The nanobody covered a patch of a Thermoplasmata polysaccharide biosynthesis protein where hydrophobic strand residues and a tyrosine lay among charged side chains and stretches of loop and helix. All structures and binding effects described here were model predictions, and experiments might show something different.

Target sequence: MKVALLCSWGGHMQQMFELRDAWGKHDYEIITYESERIKGMDEPLIRIFPPWISRLKFLWSLGKAVVKLTFDRPDVLISTGMGMTDIFLFPYCKKILRTYTIYIESAADVCKISGTGAFVRRFSDRFLVKWEELAEEIGAEYKGGVF

Starting nanobody: EVQLVESGGGLVQPGGSLRLSCAASGRPENPFAMAWFRQAPGQEREFVAGIIQIRDRTLYADSVRGRFTNSRDNSKNTLYLQMNSLRAEDTAVYYCAAVTGFDISNLEDPSEYKYWGQGTLVTVSS

In silico complex, binder last:
């Protein structure tokens, strides 16, 4: 299967690699923000220009990513968090490409999900949270028991 | 946890039709794959039809292809099996199965599925 992985550089990417047993044996690609920290990575990358630096460059790089994903359609989309990129790619992959979508809320707050998580949940076939009490409160899956 | 409840089984004459339903509930609401299996007395469970949530891809056993139609209503989380041109050899308990993980190599293998309904009996008899 083909798996697309959405994660910002840093902690979100570390969380994604903690899940490598789930995706690492498949044909995968990592979608992440352009940064010095991803230089030298051997993994296949799709690079998105960060929106907080330039909205025009972000939209251009996002548009190129959408074209690539359309021609080489993923079967599964997994995100541990990539902010504005999640907001665009989850609806597109779920509704247009008909990809199976998984969102893993990585926020440390035991009481609530992120604003990005709240939006993409409606486009997520699986929506997992880090805390069991929060999972029960909002009707989501607990990450520790299911993945 | 996914919970599956089958319905729609019954007694039907040869050549008749039935529509089975499998209501999925629990979390995740949208399992990665769902399938119908059947088991006649003294037989092993046999794959009937499956559907993958990736672009609604379907697979049928050769014995039912052209007679049975597997479909999914995502708005109701319900899997349907429309069974037409029923034969006596279709008599079995029909089970709905689901799996939430995407690491599946063989959709026809019952050991790949983690969640099972209790079954609904279909009897095809004169």
């Amino acid at each position: 299967m083909k798996v697309a992985l959405l994660c910002s550089w840093g902690g979100h990417m570390q969380q994604m690699f903690e899940l490598r047993d789930a995706w690492g044996k498949h044909d995968y690609e990592i979608i992440t923000y352009e940064s010095e920290r991803i230089k030298g990575m051997d993994e296949p990358l799709i690079r998105i220009f960060p929106p907080w630096i330039s909205r025009l460059k972000f939209l251009w790089s996002l548009g190129k990513a959408v074209v690539k994903l359309t021609f080489d359609r993923p079967d599964v989309l997994i995100s541990t968090g990539m902010g504005m990129t999640d907001i665009f790619l989850f609806p597109y992959c779920k509704k247009i490409l008909r990809t199976y979508t998984i969102y893993i809320e990585s926020a440390a707050d035991v009481c609530k999900i992120s604003g990005t998580g709240a939006f993409v949940r409606r486009f997520s076939d699986r929506f997992l949270v880090k805390w069991e009490e929060l999972a029960e409160e909002i009707g989501a899956e607990y990450k520790g028991g299911v993945f | 946890e996914v919970q599956l409840v089958e319905s729609g089984g019954g007694l039907v004459q040869p050549g008749g039709s039935l529509r089975l339903s499998c209501a999925a509930s629990g979390r995740p609401e949208n399992p990665f794959a769902m399938a119908w299996f059947r088991q006649a007395p003294g037989q092993e469970r046999e794959f009937v039809a499956g559907i993958i949530q990736i672009r609604d891809r379907t697979l049928y056993a050769d014995s039912v292809r052209g007679r049975f139609t597997n479909s999914r209503d995502n708005s109701k989380n319900t899997l349907y099996l429309q069974m037409n041109s029923l034969r006596a050899e279709d008599t079995a308990v029909y089970y709905c199965a689901a799996v939430t993980g995407f690491d599946i190599s063989n959709l026809e293998d019952p050991s790949e599925y983690k969640y099972w309904g209790q079954g609904t009996l279909v009897t095809v008899s004169s």

Residues were numbered sequentially along each chain, without an antibody numbering scheme. Each mutant was built on the running best, initially the starting nanobody, and compared with it.

F32S/T100V changed CDR1 Phe32, which lay against target Met1 and Tyr100, and CDR3 Thr100, whose backbone hydrogen-bonded to target Arg126. Predicted binding was greatly reduced, and the pair was dropped. No reliable pose emerged. Losing the aromatic packing was a plausible cause, though neither substitution was tested alone.

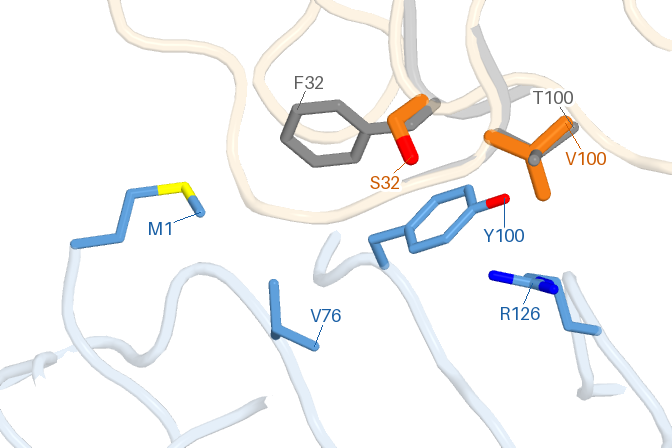
F32S/T100V laid onto the earlier pose, with old side chains gray, new ones orange, and target Met1, Tyr100 and Arg126 blue. Each close-up shows one of several predicted models, with close polar atoms joined by dashes; the description keeps to bonds found in a majority of the models.

In R27T/I54L, CDR1 gave up an arginine that hydrogen-bonded to the backbone of target Gly139, and CDR2 an isoleucine resting on target Asp75. The pair was computed to be strongly unfavorable. The nanobody could not be placed with confidence; perhaps threonine was too short to reach the target loop.

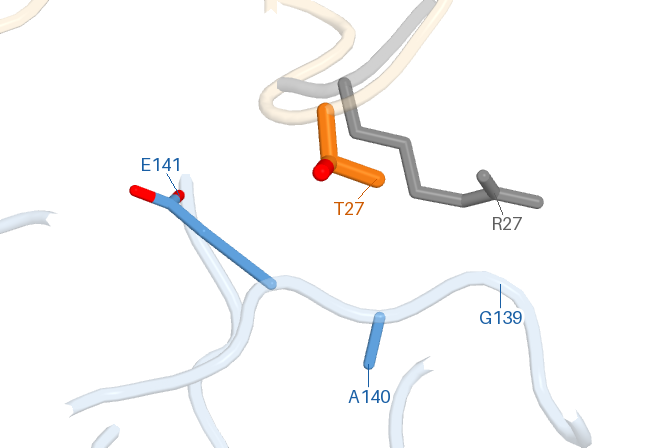
R27T beside target Gly139, Ala140 and Glu141.

E29D/T100Y shortened CDR1 Glu29, which had no steady partner, and enlarged Thr100 beside target Arg126. Predicted binding was essentially unchanged, so the running best stood. The binder's Asp29 touched target Arg126 but approached the like-charged target Glu141, and the new tyrosine kept the backbone bond to Arg126. Gains and costs may have cancelled.

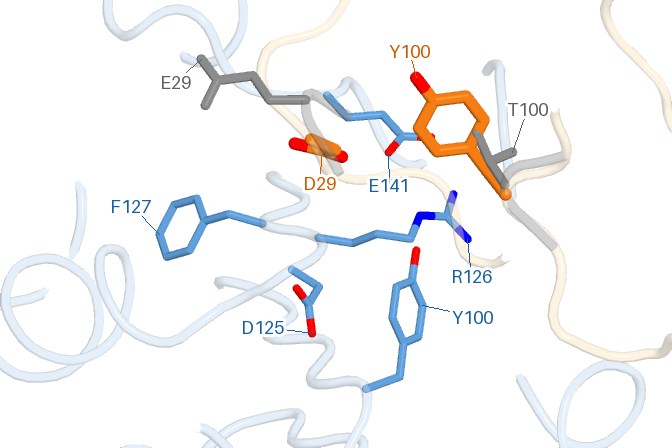
E29D/T100Y near target Asp125, Arg126 and Glu141.

N30I/F102Y replaced CDR1 Asn30, hydrogen-bonded to target Asp125 and Tyr100, and CDR3 Phe102, nestled among target Met1, Ala22, His26, Val76, Ile78 and Ile102. Computed binding went down sharply, leaving no dependable pose. Isoleucine lacked asparagine's side-chain hydrogen bonding, and tyrosine would have brought a hydroxyl into a largely nonpolar pocket; either could have been responsible.

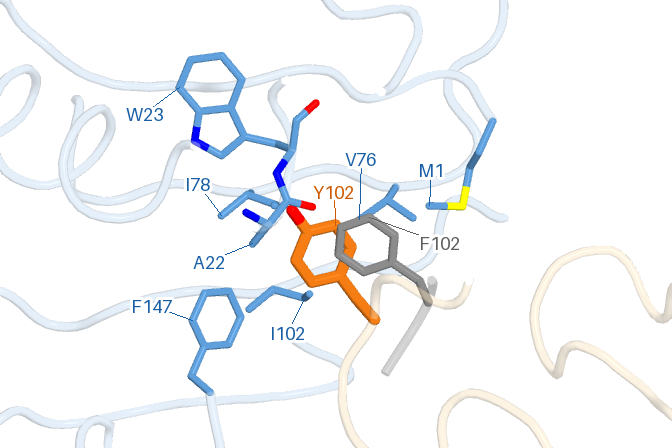
F102Y among target Met1, Ala22, Val76, Ile78 and Ile102.

F32Y/D103T added a hydroxyl to the binder's Phe32, next to target Met1 and Tyr100, and removed CDR3 Asp103, which formed a salt bridge with target Lys25. This was predicted to be very harmful. Without a trustworthy pose, a poor fit for the hydroxyl could not be told apart from a poor fit for threonine.

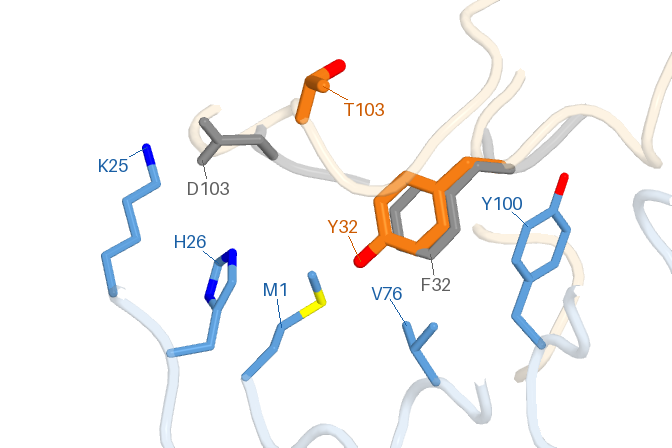
F32Y/D103T laid onto the earlier pose, near target Met1, Lys25 and Tyr100.

F32Y/I54E combined the same tyrosine with a glutamate where the binder's Ile54 touched target Asp75. Predicted binding was again much reduced, and the placement was uncertain. Glutamate may have been repelled by Asp75, while the shared F32Y cast suspicion on the hydroxyl without isolating it.

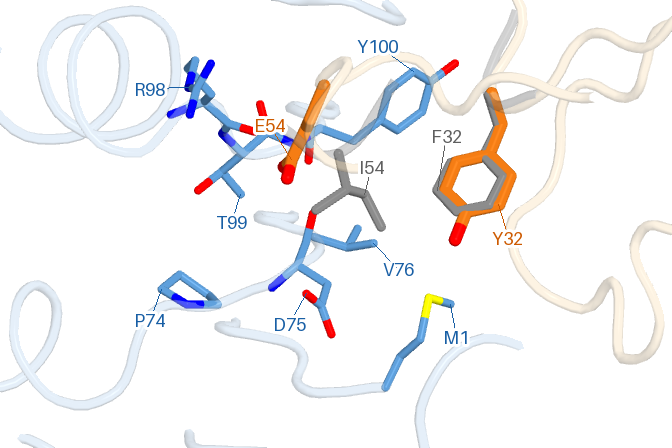
F32Y/I54E laid onto the earlier pose, near target Met1, Asp75 and Tyr100.

Q53A/D103N trimmed CDR2 Gln53, which leaned on target Tyr100, and neutralized the binder's Asp103, the partner of target Lys25. Predicted binding was improved, and this mutant became the running best. Ala53 still touched the target tyrosine. Asn103 lost the salt bridge but stayed against Lys25 and hydrogen-bonded to target His26 and the Ala22 backbone. Its amide, able to donate hydrogen bonds, may have suited this site better than a carboxylate, although alanine could also have contributed.

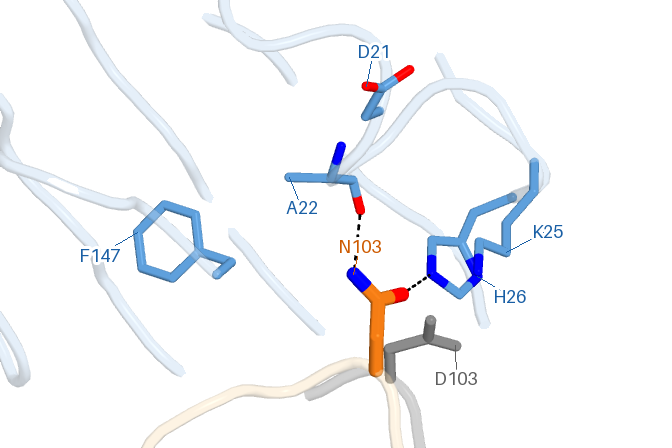
D103N beside target Ala22, Lys25 and His26.

I54G/R55Q altered adjacent CDR2 residues. Ile54 rested on target Asp75, while Arg55 formed a salt bridge with that aspartate and hydrogen-bonded to the target backbone at Pro74, Leu97 and Arg98. The mutant was computed to be highly unfavorable. Gly54 only grazed the target, and Gln55 hydrogen-bonded to Asp75 but lost the backbone bonds. The shorter, neutral side chain apparently could not reproduce arginine's network, and glycine may have loosened the loop.

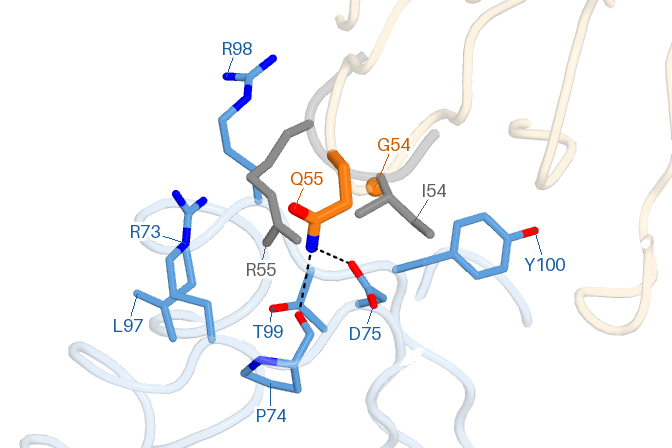
I54G/R55Q near target Pro74, Asp75, Leu97 and Arg98.

F32L/N103Y exchanged the binder's Phe32, on target Tyr100, and its Asn103, bonded to target Ala22 and His26. Computed binding went far down. No convincing complex was obtained, but leucine may have been a poor stand-in for a flat ring, or tyrosine too bulky for the amide's site.

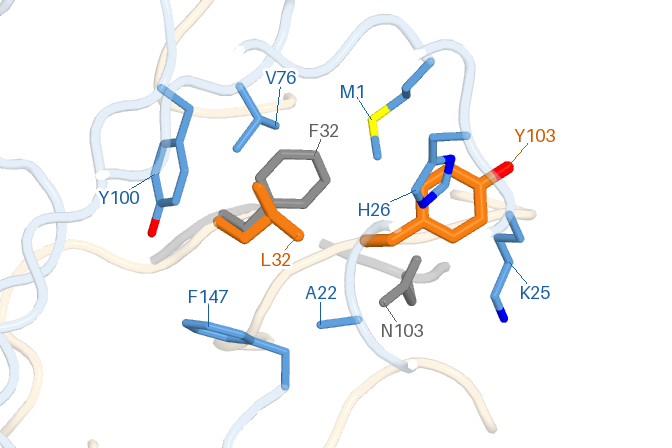
F32L/N103Y laid onto the earlier pose, near target Ala22, His26 and Tyr100.

E29D/I54P revisited the binder's Glu29, still without a steady contact, and Ile54, on target Asp75. The pair was predicted to be helpful and was carried forward. Pro54 touched both Asp75 and Tyr100 of the target, while Asp29 found no lasting partner. The binder's Phe32 regained a contact with target Met1 but lost its backbone bond to Tyr100. Proline might have stiffened CDR2 in a suitable shape, though it was not tested alone.

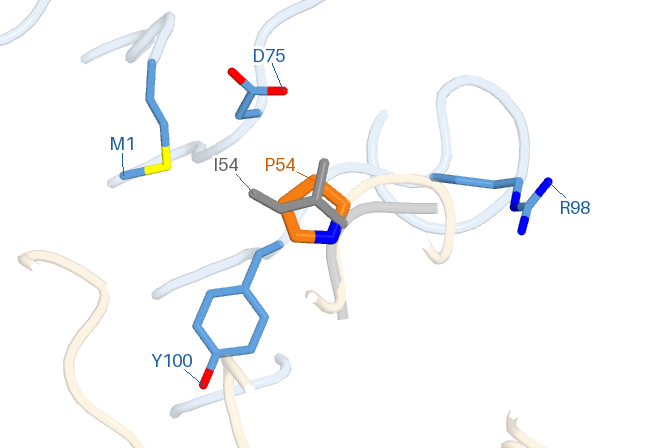
I54P beside target Asp75, Arg98 and Tyr100.

N30M/P54T removed the binder's Asn30, hydrogen-bonded to target Asp125 and Tyr100, along with the proline lying on target Asp75 and Tyr100. Predicted binding was severely reduced, with no reliable pose. As with isoleucine earlier, a nonpolar residue at position 30 may have cost the bond to Asp125, and threonine would also have relaxed the proline's constraint.

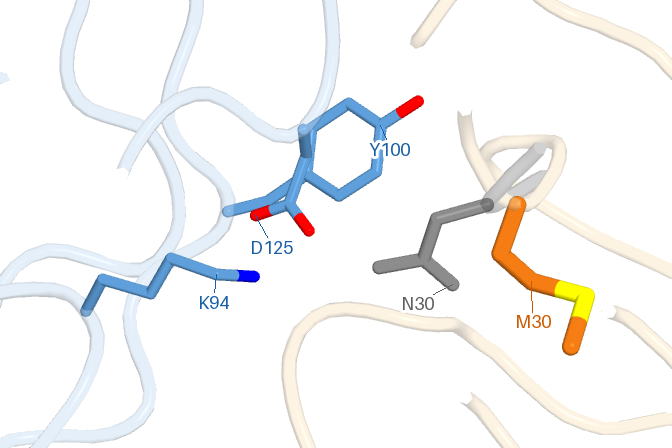
N30M near target Lys94, Tyr100 and Asp125.

G101S/N106D changed CDR3 at Gly101, which only brushed target Arg126, and Asn106, which made no steady contact. Computed binding went up, and both substitutions joined the running best. Ser101 lightly touched target Arg126 and Phe147, Asp106 had no regular partner, and the binder's Phe32 recovered its backbone bond to target Tyr100. Contacts at the substituted positions did not explain the gain; an effect on loop shape was possible.

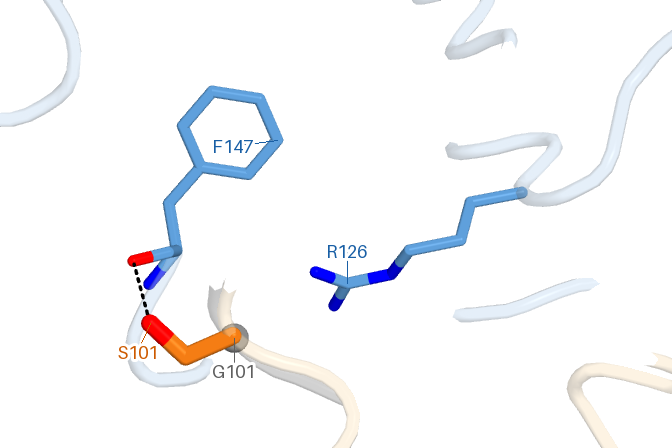
G101S beside target Arg126 and Phe147.

T100Y/S105D replaced the binder's Thr100, bonded through its backbone to target Arg126, and CDR3 Ser105, which had no lasting contact. The combination was computed to be unfavorable and was set aside. The tyrosine nevertheless lay against Arg126, and Asp105 formed a salt bridge with target Lys25. In CDR1, however, Arg27 lost its bond to target Gly139 and approached the like-charged Arg126, which Pro28 no longer touched. These shifts may have outweighed the new contacts, but T100Y had appeared harmless in its earlier pairing and could not be blamed alone.

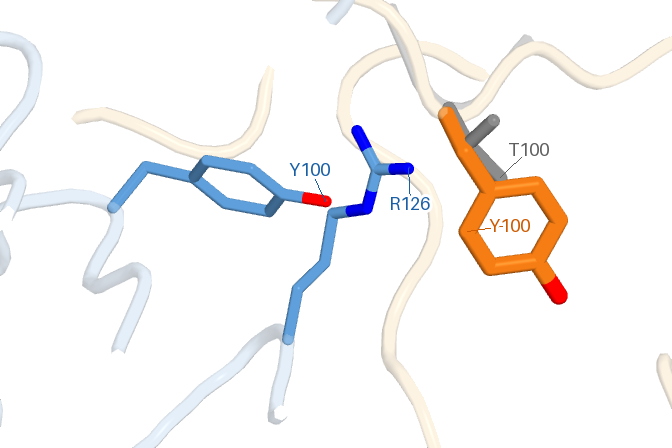
Binder substitution T100Y near target Tyr100 and Arg126.

R55Y/F102L replaced the binder's Arg55, paired with target Asp75, and Phe102, seated in the hydrophobic pocket. Together they were predicted to be very harmful. Tyr55 hydrogen-bonded to target Asp75 and the Pro74 backbone but offered no salt bridge. Leu102 made a backbone bond to target His26, yet its packing shrank to target Val76 and Ile102. Lost charge pairing and an underfilled pocket were both plausible causes.

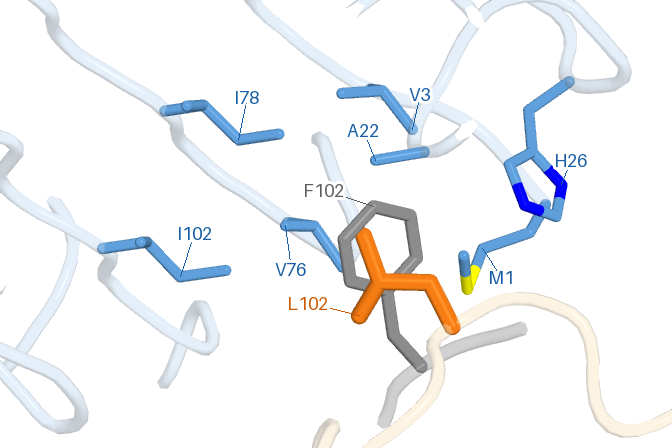
F102L among target Met1, Ala22, His26, Val76, Ile78 and Ile102.

R55Y/F102W again removed the arginine facing target Asp75, this time with a larger ring replacing the pocket-bound Phe102. Computed binding went down steeply, and the running best was retained. Trp102 reached further, adding target Val3, Trp23, Tyr100 and Phe147, but the binder's Phe32 lost its bond to target Tyr100 and Asn103 left target Lys25. Tryptophan may have crowded its neighbors, or R55Y may have driven the loss in both mutants.

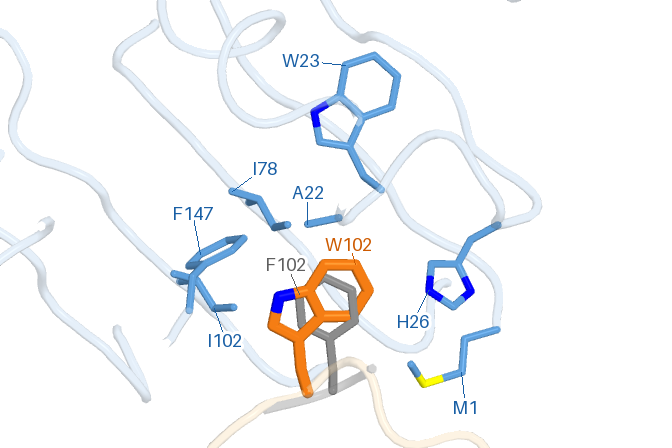
F102W among target Met1, Ala22, Trp23, His26, Ile102 and Phe147.

The overall best carried E29D/Q53A/I54P/G101S/D103N/N106D. Its predicted binding was greatly improved over the start, and its interface was modelled with confidence.

Final nanobody: EVQLVESGGGLVQPGGSLRLSCAASGRPDNPFAMAWFRQAPGQEREFVAGIIAPRDRTLYADSVRGRFTNSRDNSKNTLYLQMNSLRAEDTAVYYCAAVTSFNISDLEDPSEYKYWGQGTLVTVSS

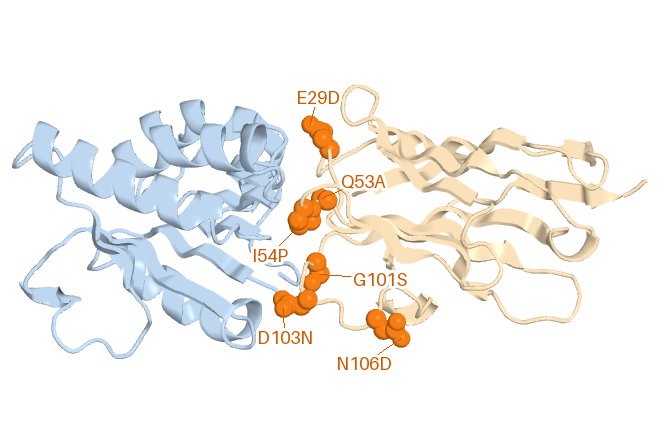
The final complex, with the target pale blue, the binder pale orange and side chains that differ from the start as orange spheres.

The predictions favored a binder that engaged this target with all its CDRs, although paired substitutions left each single preference an inference. In CDR3, they favored Phe102 in the pocket around target Val76, Ile78 and Ile102, beside a neutral amide at 103 bonding to target Ala22 and His26. In CDR2, they favored a small Ala53 and a rigid Pro54 against target Tyr100, followed by a long, positive Arg55 reaching target Asp75 and the nearby backbone. The binder's Asp56 and Arg57 added salt bridges to target Arg98 and Asp75 in the final model. In CDR1, the favored residues were Phe32 on target Met1 and Tyr100, a polar Asn30 for target Asp125, and Arg27 at the backbone of target Gly139. The binder's Asp29, Ser101 and Asp106 accompanied gains despite little direct contact.

The substitutions to avoid were those seen only in mutants with large predicted losses, chiefly nonpolar residues at binder position 30, neutral ones at 55, threonine or tyrosine at 103, and every tested replacement of Phe32 or Phe102, even by another aromatic ring. Extra contacts alone did not ensure better predicted binding.